# Side-chain replacements in a minibinder against a Deinococcus nucleotide hydrolase

Target, an oxidized purine nucleoside triphosphate hydrolase from Deinococcus: MKRCAVLLPTDGKRVLLGLKKRGFGQGKIVELGGKIEPGESPDDTARRELHEESNLQALDTHAAGEVIFEFSARPDLNLHVFVFVTHRWEGVPCESDEIAPEWFETAALPYARMWADAPHWLPQVLRGEQVKYRFVFADDGETIAQITLLEEHAH

Starting design, a 77-residue minibinder: QQVAAAAFRYAYDGDPEFSKQYDKYEKVLKKRYKEKGYKSSDEISDEEIQRLAKENNIKFTKLELRIFAKDIYEQMQ

Here is the predicted structure of the unmutated complex.
Amino acid sequence: MKRCAVLLPTDGKRVLLGLKKRGFGQGKIVELGGKIEPGESPDDTARRELHEESNLQALDTHAAGEVIFEFSARPDLNLHVFVFVTHRWEGVPCESDEIAPEWFETAALPYARMWADAPHWLPQVLRGEQVKYRFVFADDGETIAQITLLEEHAH
Amino acid sequence: QQVAAAAFRYAYDGDPEFSKQYDKYEKVLKKRYKEKGYKSSDEISDEEIQRLAKENNIKFTKLELRIFAKDIYEQMQ
Repeated sequence: MKRCAVLLPTDGKRVLLGLKKRGFGQGKIVELGGKIEPGESPDDTARRELHEESNLQALDTHAAGEVIFEFSARPDLNLHVFVFVTHRWEGVPCESDEIAPEWFETAALPYARMWADAPHWLPQVLRGEQVKYRFVFADDGETIAQITLLEEHAH
Repeated sequence: QQVAAAAFRYAYDGDPEFSKQYDKYEKVLKKRYKEKGYKSSDEISDEEIQRLAKENNIKFTKLELRIFAKDIYEQMQ
């Protein structure tokens, strides 16, 4: 399963997201993050990707949950996304080649410009709640067969 | 539908070969959309998409071709 991490800078009233500038999803507002590289923890990835995509250096991180994407017909596309929040950072957001960072009010998030999973988990995370969601997709790879809120407990 | 497509946003993150393939497909498909004047991405058939991909040496799966075709059409709106 492929593993990714995202990091949400927020003060409770605003959150930093990004306009995807090129490639798949161009024009969408997305969380800042990316693929976990060999030797990185999810936290390492979240910090590195935030800095690469926005110039911000997080001074803290808080694990906020996980989002799992499963494809019955294409398990090679399965994703495990680790979600983090930061309340303290240095730097000023700067545009990169891939992302144009933008602040949004947490009370008025731009869901019409975002991927459709975000309304299911993002409000809870921004309220300081822990989340773990699994989206299971049908054999066509497009229809959601199941949305499950998962418990955190594991050995 | 958008939720399924959303899963692809991370699938190839940081993959330069994917980026080259996607940029090539985007260029070819935008040209085709402009030539035909389609009113939605559903109006281009899977057969036509697969033929365009083959002609241009694009190595996406059938599912990827369709999902990316919808994304590219939306970019043009």

The site combined a hydrophobic surface (target Phe69, Phe71, Leu77, Leu79 and Phe137) with loops carrying Phe24, Arg74, Trp115 and the Asp140–Glu142 stretch. The binder's first helix lay along this surface, while its second and fourth helices gathered around target Phe24.

All structures and binding effects described here came from computational prediction, with no laboratory measurement behind them. Each variant was compared with the parent sequence, meaning the best design up to that point.

## Phe8Ile

The Phe8Ile variant ranked about level with the parent sequence. In the binder's first helix, isoleucine touched the same target residues as phenylalanine, Phe24 and Leu77, suggesting that a branched aliphatic group could substitute for the ring. Binder Glu64 also gained a salt bridge to target Arg74, but the replacement was not kept.

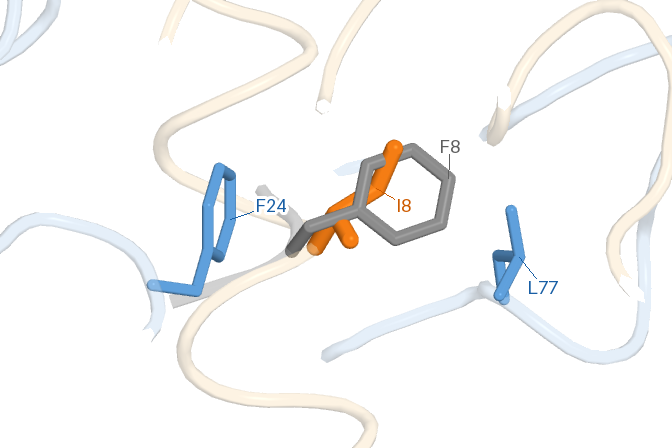
Phe8Ile beside target Phe24 and Leu77, with the old side chain in gray, the new one in orange and target residues in blue. In every panel, a dashed line is a polar contact in that particular model; only those that persist from model to model count as bonds in the text.

## Tyr22Ile

Tyr22Ile left predicted binding essentially unchanged. The tyrosine, in the second helix, had rested against target Gly23 and Phe24, whereas isoleucine made no lasting contact. That packing apparently contributed little, perhaps because several other binder residues also surrounded Phe24. The parent sequence stayed as it was.

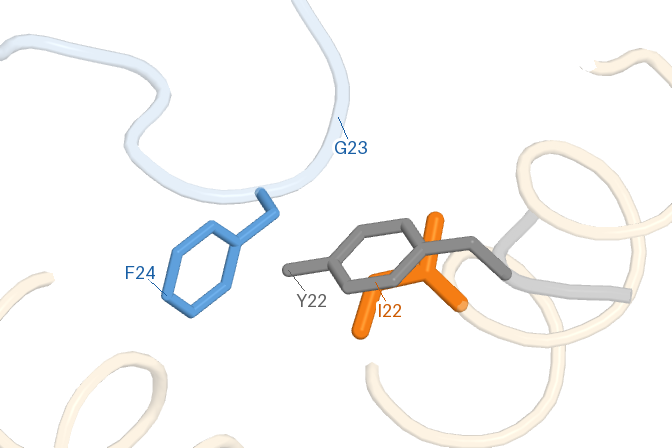
Tyr22Ile with target Gly23 and Phe24.

## Phe8Ile, Thr61Asp and Leu63Met

With Phe8Ile, Thr61Asp and Leu63Met together, the binder was predicted to bind far more tightly. At loop position 61, a hydrogen bond to target Arg74 became a salt bridge. In the fourth helix, Leu63 had touched only target Gly141, while the longer, flexible methionine also reached Phe71 and Asp140. Ile8 added target Phe71 to its contacts, and binder Gln1 formed hydrogen bonds to the backbone of target Asp140 and Gly141.

Since Phe8Ile alone had been neutral, the gain probably required the charge pairing, the wider packing or both, but their shares could not be separated. All three replacements entered the parent sequence.

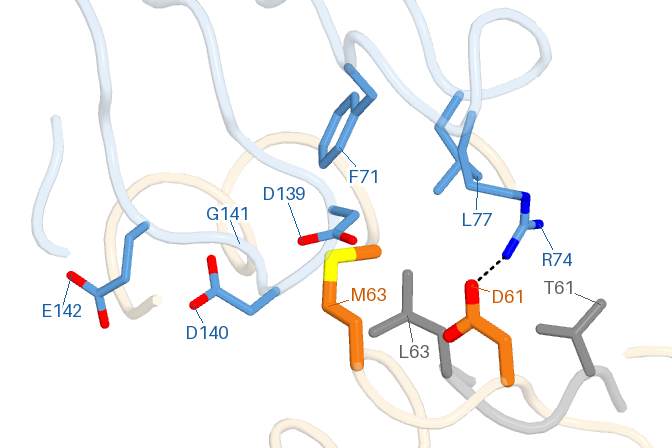
Leu63Met and Thr61Asp near target Phe71, Arg74, Asp140 and Gly141.

## Val3Ile, Ala4Phe and Asp13Glu

Combining Val3Ile, Ala4Phe and Asp13Glu made the modelled interaction much weaker. The larger first-helix residues did touch more of the target, with Ile3 adding Phe69 and Phe4 adding Leu77. However, binder Gln1 lost its hold on target Asp140 and Gly141, while Glu13 gave up a backbone hydrogen bond to target Lys35 and sat near the like-charged Glu53. Crowding and repulsion were both plausible causes, and the set was dropped.

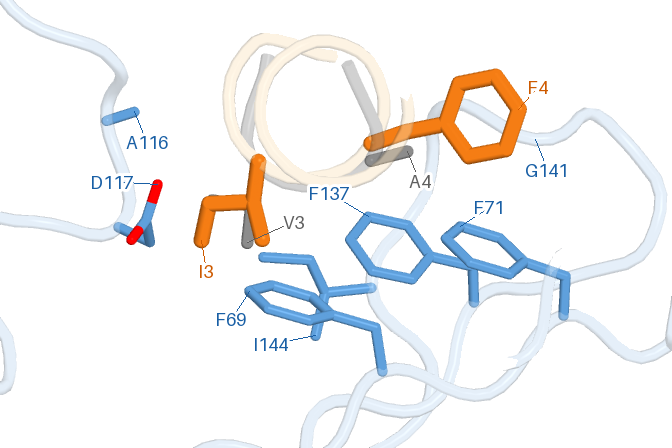
Val3Ile and Ala4Phe among target Phe69, Phe71, Ala116, Asp117 and Phe137.

## Ala11Asp, Asp61Val and Ile67Tyr

The variant carrying Ala11Asp, Asp61Val and Ile67Tyr ranked far worse. Asp11 formed a salt bridge with target Lys2, but gave up the alanine's contact with Leu77. Tyr67 stayed against target Phe24 and added a hydrogen bond to the Gly141 backbone. Uncharged Val61 lost the salt bridge and only grazed target Arg74, and the binder's Gln1 contacts disappeared. The new polar interactions apparently could not offset these losses.

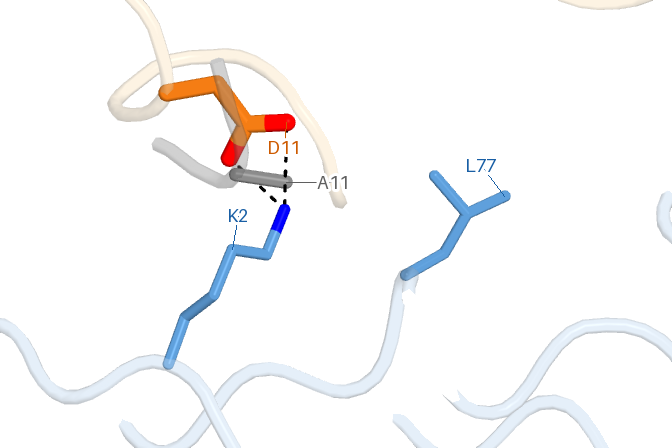
Ala11Asp with target Lys2 and Leu77.

## Arg9Gln

Arg9Gln on its own was predicted to stabilize the complex. The arginine, in the first helix, had lain against target Phe24 and Trp115 and formed a salt bridge with Glu31. Glutamine gave up that bridge but kept both aromatic contacts, added target Lys20 and formed a hydrogen bond to Trp115. A neutral amide may have suited this spot because it could hydrogen-bond without bringing a positive charge near the lysine. Gln9 was carried into the parent sequence.

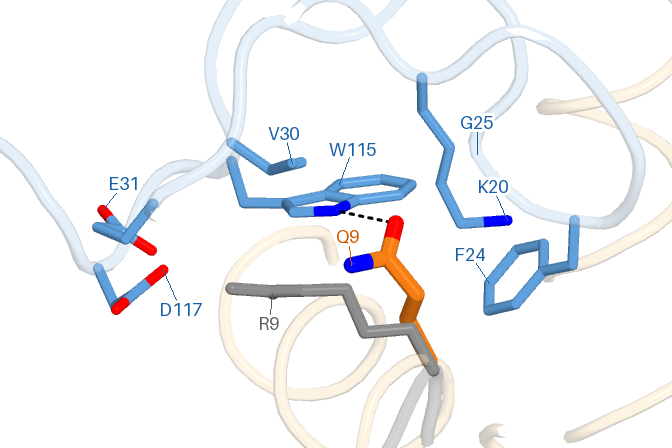
Arg9Gln surrounded by target Lys20, Phe24, Glu31 and Trp115.

## Ala7Ile, Glu64Asn and Gln75Lys

Ala7Ile, Glu64Asn and Gln75Lys together ranked far worse, and the binder could not be placed reliably on the target. In the parent sequence, Ala7 had faced target Phe69 and Phe71, Glu64 had paired with Arg74, and Gln75 had touched Gln26. Added bulk at position 7 or the missing charge at 64 might have mattered, but there were no dependable new contacts to check.

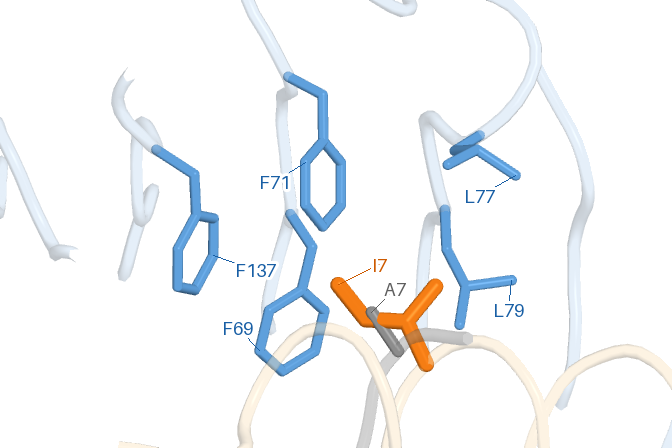
Ala7Ile shown with target Phe69, Phe71, Leu77 and Leu79.

## Ala4Tyr

With Ala4Tyr alone, the design was expected to be a much weaker binder. Alanine had nestled among target Phe71, Phe137 and Gly141. Tyrosine reached Arg74 and Leu77 instead of Phe137, while binder Ile8 lost target Phe71 and Gln1 lost Asp140 and Gly141. The ring probably needed more room than the site offered and shifted the helix, which would also fit the earlier variant containing Ala4Phe.

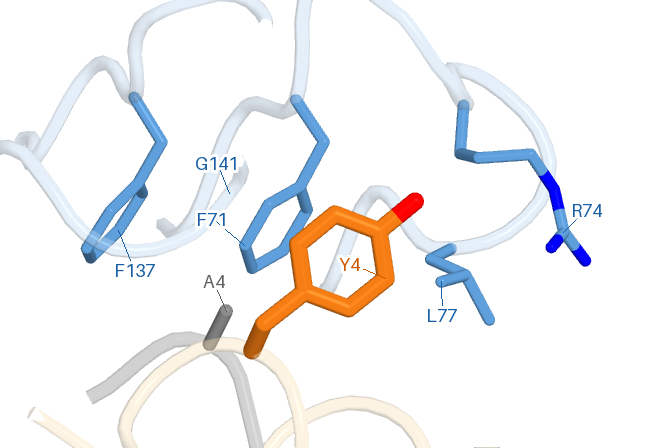
Ala4Tyr among target Phe71, Arg74, Leu77, Phe137 and Gly141.

## Ala7Met

Ala7Met was predicted to destabilize the complex substantially. Methionine kept the alanine's contacts with target Phe69 and Phe71 and extended to Leu77 and Leu79, a chemically sensible match. Yet binder Gln1 and Ala4 both came away from target Gly141. As with Ala7Ile, the likely problem was size: even a hydrophobic side chain can keep a closely fitted helix from seating properly.

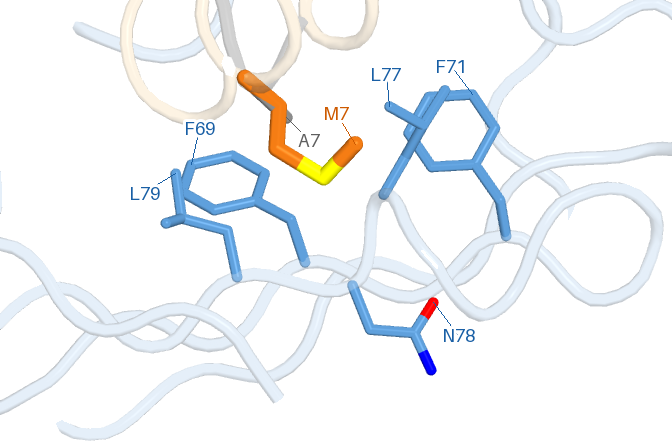
Ala7Met next to target Phe69, Phe71, Leu77 and Leu79.

## Gln1Gly, Gln2Val and Gln9Arg

The modelled interaction became far weaker with Gln1Gly, Gln2Val and Gln9Arg. Gly1 traded the glutamine's contacts with target Asp140 and Gly141 for a backbone hydrogen bond to Glu142, and Val2 settled against target Ala116. Arg9 formed salt bridges with target Glu31 and Asp117 but lost the hydrogen bond to Trp115. Undoing Arg9Gln probably explained part of the decline, though the other replacements may have added to it.

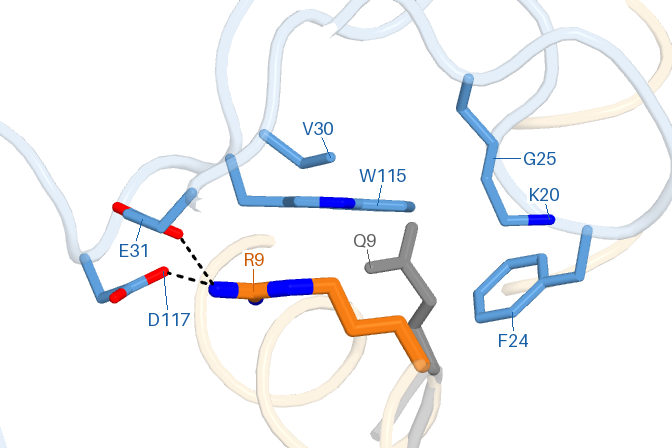
Gln9Arg with target Lys20, Phe24, Glu31, Trp115 and Asp117.

## Gln75Asn

The Gln75Asn variant was predicted to bind more weakly. Near the end of the fourth helix, glutamine had leaned on target Gln26, which asparagine hardly reached. The neighbouring binder Glu74 also lost its salt bridge to target Lys28. Because the amide group was retained, the side chain's length seemed to matter.

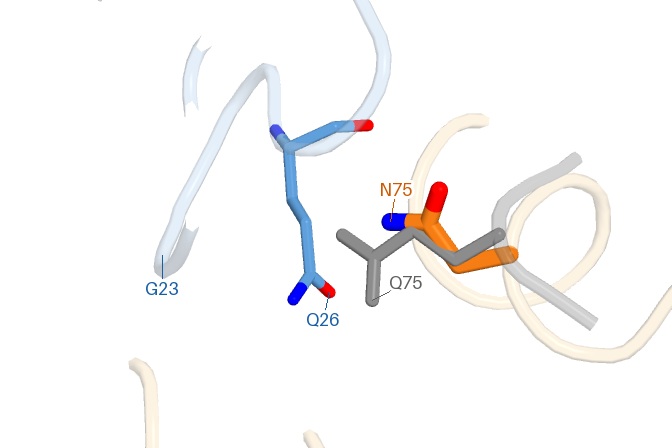
Gln75Asn near target Gly23 and Gln26.

## Gln75Tyr

Gln75Tyr also ranked worse than the parent sequence. Tyrosine kept the contact with target Gln26 and added Gly27, while at the other end of the interface binder Ala11 exchanged packing against target Lys2 for a backbone hydrogen bond. These changes did not clearly explain the result, but reaching Gln26 was evidently not enough.

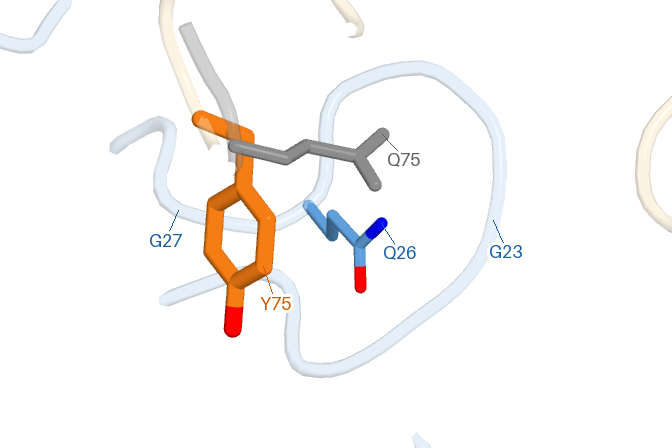
Gln75Tyr beside target Gly23, Gln26 and Gly27.

## Gln1Gly, Leu29Met and Ser41Ala

A much weaker binder was expected from Gln1Gly, Leu29Met and Ser41Ala. Binder positions 29 and 41 had no persistent target contact before or after. Gly1 again bonded to the backbone of target Glu142 in place of Asp140, while binder Ala4 lost target Gly141 and Ile8 lost Phe71. Removing the glutamine was the most direct suspect, although the other two replacements could have acted through the binder's fold.

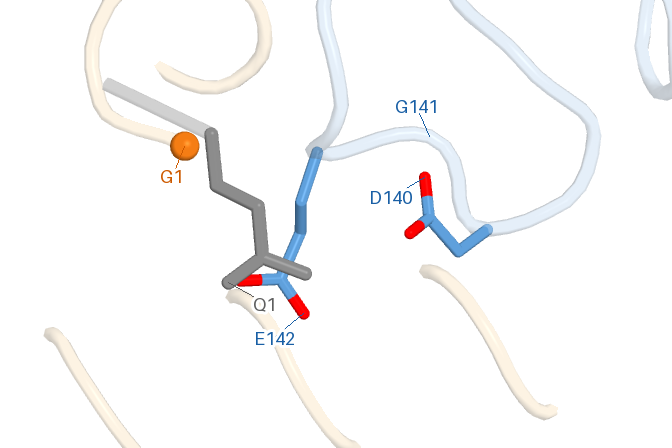
Gln1Gly at target Asp140, Gly141 and Glu142.

## Asp71Tyr

Asp71Tyr weakened the modelled interaction. The fourth-helix aspartate had touched target Phe24 and hydrogen-bonded to the Gly25 backbone. Tyrosine kept both interactions and added target Trp115 and a bond to the Gln26 backbone. However, binder Ile67 lost target Phe24 and Gln1 lost Asp140 and Gly141, so accommodating the ring may have disturbed the fit elsewhere.

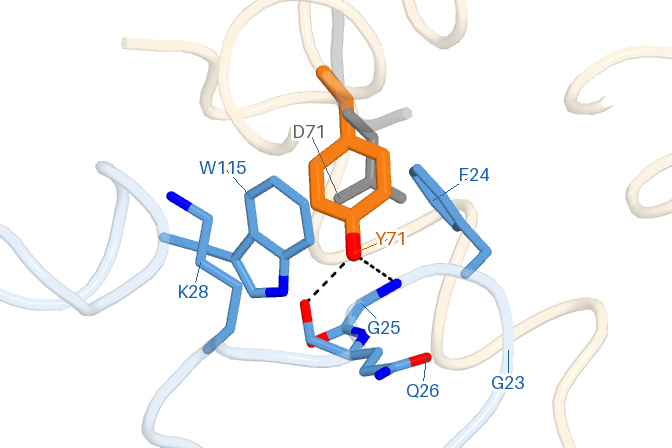
Asp71Tyr with target Phe24, Gly25, Gln26 and Trp115.

## Asp13Asn, Glu64Asp and Asp71Arg

Together, Asp13Asn, Glu64Asp and Asp71Arg were predicted to bind far more weakly. Asn13 swapped a backbone bond to target Lys35 for hydrogen bonds to Lys20, Gly33 and Glu53. The shorter Asp64 no longer paired with target Arg74. Arg71 bonded to the backbone of target Phe24 and Gln26 instead of Gly25, and brought a positive charge close to Lys28. That repulsion and the lost salt bridge may both have contributed.

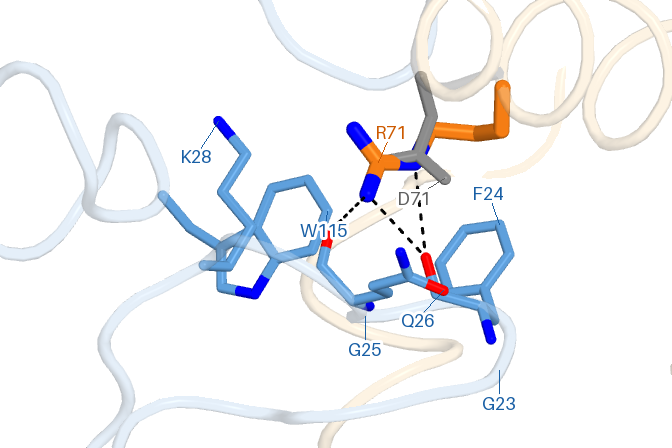
Asp71Arg near target Phe24, Gly25, Gln26 and Lys28.

## Gln9Lys, Glu64Asp and Asp71Gln

The combination of Gln9Lys, Glu64Asp and Asp71Gln ranked far below the parent sequence. Lys9 still touched target Phe24 and Trp115, but lost Lys20 and the hydrogen bond to Trp115. Gln71 left target Phe24 and Gly25 for Trp115. This time Asp64 kept the salt bridge to target Arg74, so the lost hydrogen bonds at positions 9 and 71 were the likelier explanation.

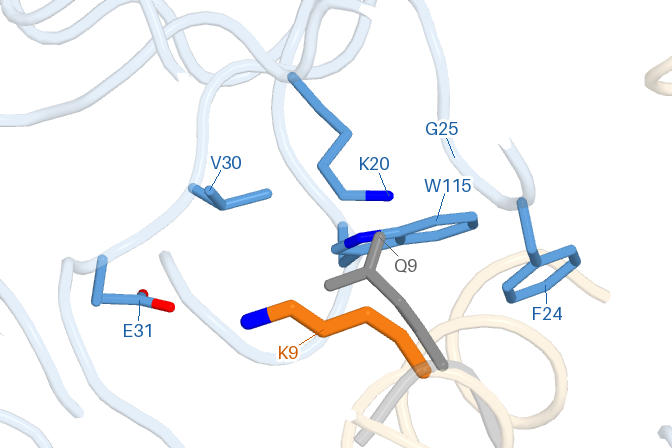
Gln9Lys among target Lys20, Phe24, Glu31 and Trp115.

## Ala7Ser, Tyr12His and Asp71Ser

Ala7Ser, Tyr12His and Asp71Ser were predicted to destabilize the complex greatly. Ser7 stayed against target Phe69 and Phe71 and added Leu79, placing a polar hydroxyl in hydrophobic surroundings. His12 lost the tyrosine's hydrogen bond to target Arg74 and only brushed Leu77. Ser71 kept target Phe24 but lost the bond to Gly25. Any of the three could have been costly, and none was kept.

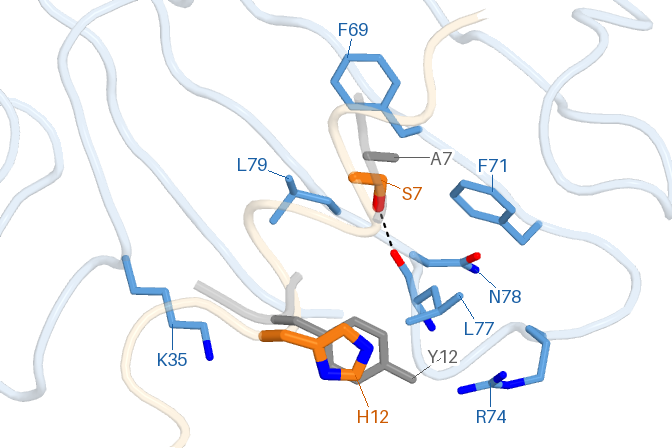
Ala7Ser and Tyr12His with target Phe69, Phe71, Arg74, Leu77 and Leu79.

## The final design and what this target wants

The best design carried Phe8Ile, Arg9Gln, Thr61Asp and Leu63Met. It ranked far better than the start and had a confidently predicted interface.

Final sequence: QQVAAAAIQYAYDGDPEFSKQYDKYEKVLKKRYKEKGYKSSDEISDEEIQRLAKENNIKFDKMELRIFAKDIYEQMQ

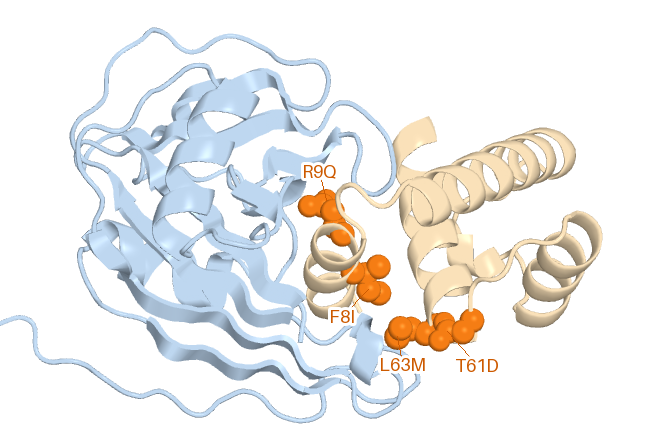
The whole final complex, with the target in pale blue, the binder in pale orange and the side chains that differ from the start as orange spheres.

The predictions favored a first helix seated closely on the target's hydrophobic surface, with alanine at binder positions 4 and 7 facing target Phe69, Phe71 and Phe137. Position 8 tolerated either phenylalanine or isoleucine, and position 9 did best with a neutral glutamine bonded to target Trp115. Binder Val3 and Tyr10 added further packing. Binder Gln1 against target Asp140 and Gly141 accompanied the best designs, although it was never replaced alone.

Around target Arg74, the favored arrangement had acidic side chains at binder positions 61 and 64 and a hydrogen-bonding Tyr12, with Met63 nearby on target Phe71. Much of that evidence came from combined replacements. Along the target's Phe24–Gln26 loop, the predictions preferred binder Asp71 and Gln75 to every alternative tried, while Tyr22 appeared dispensable.

The main things to avoid, on these predictions, were bulk at positions 4 and 7, a positive charge at 9, and aromatic rings at 71 and 75. Extra contacts at one residue often came with losses elsewhere, so the fit of the whole binder was the better guide.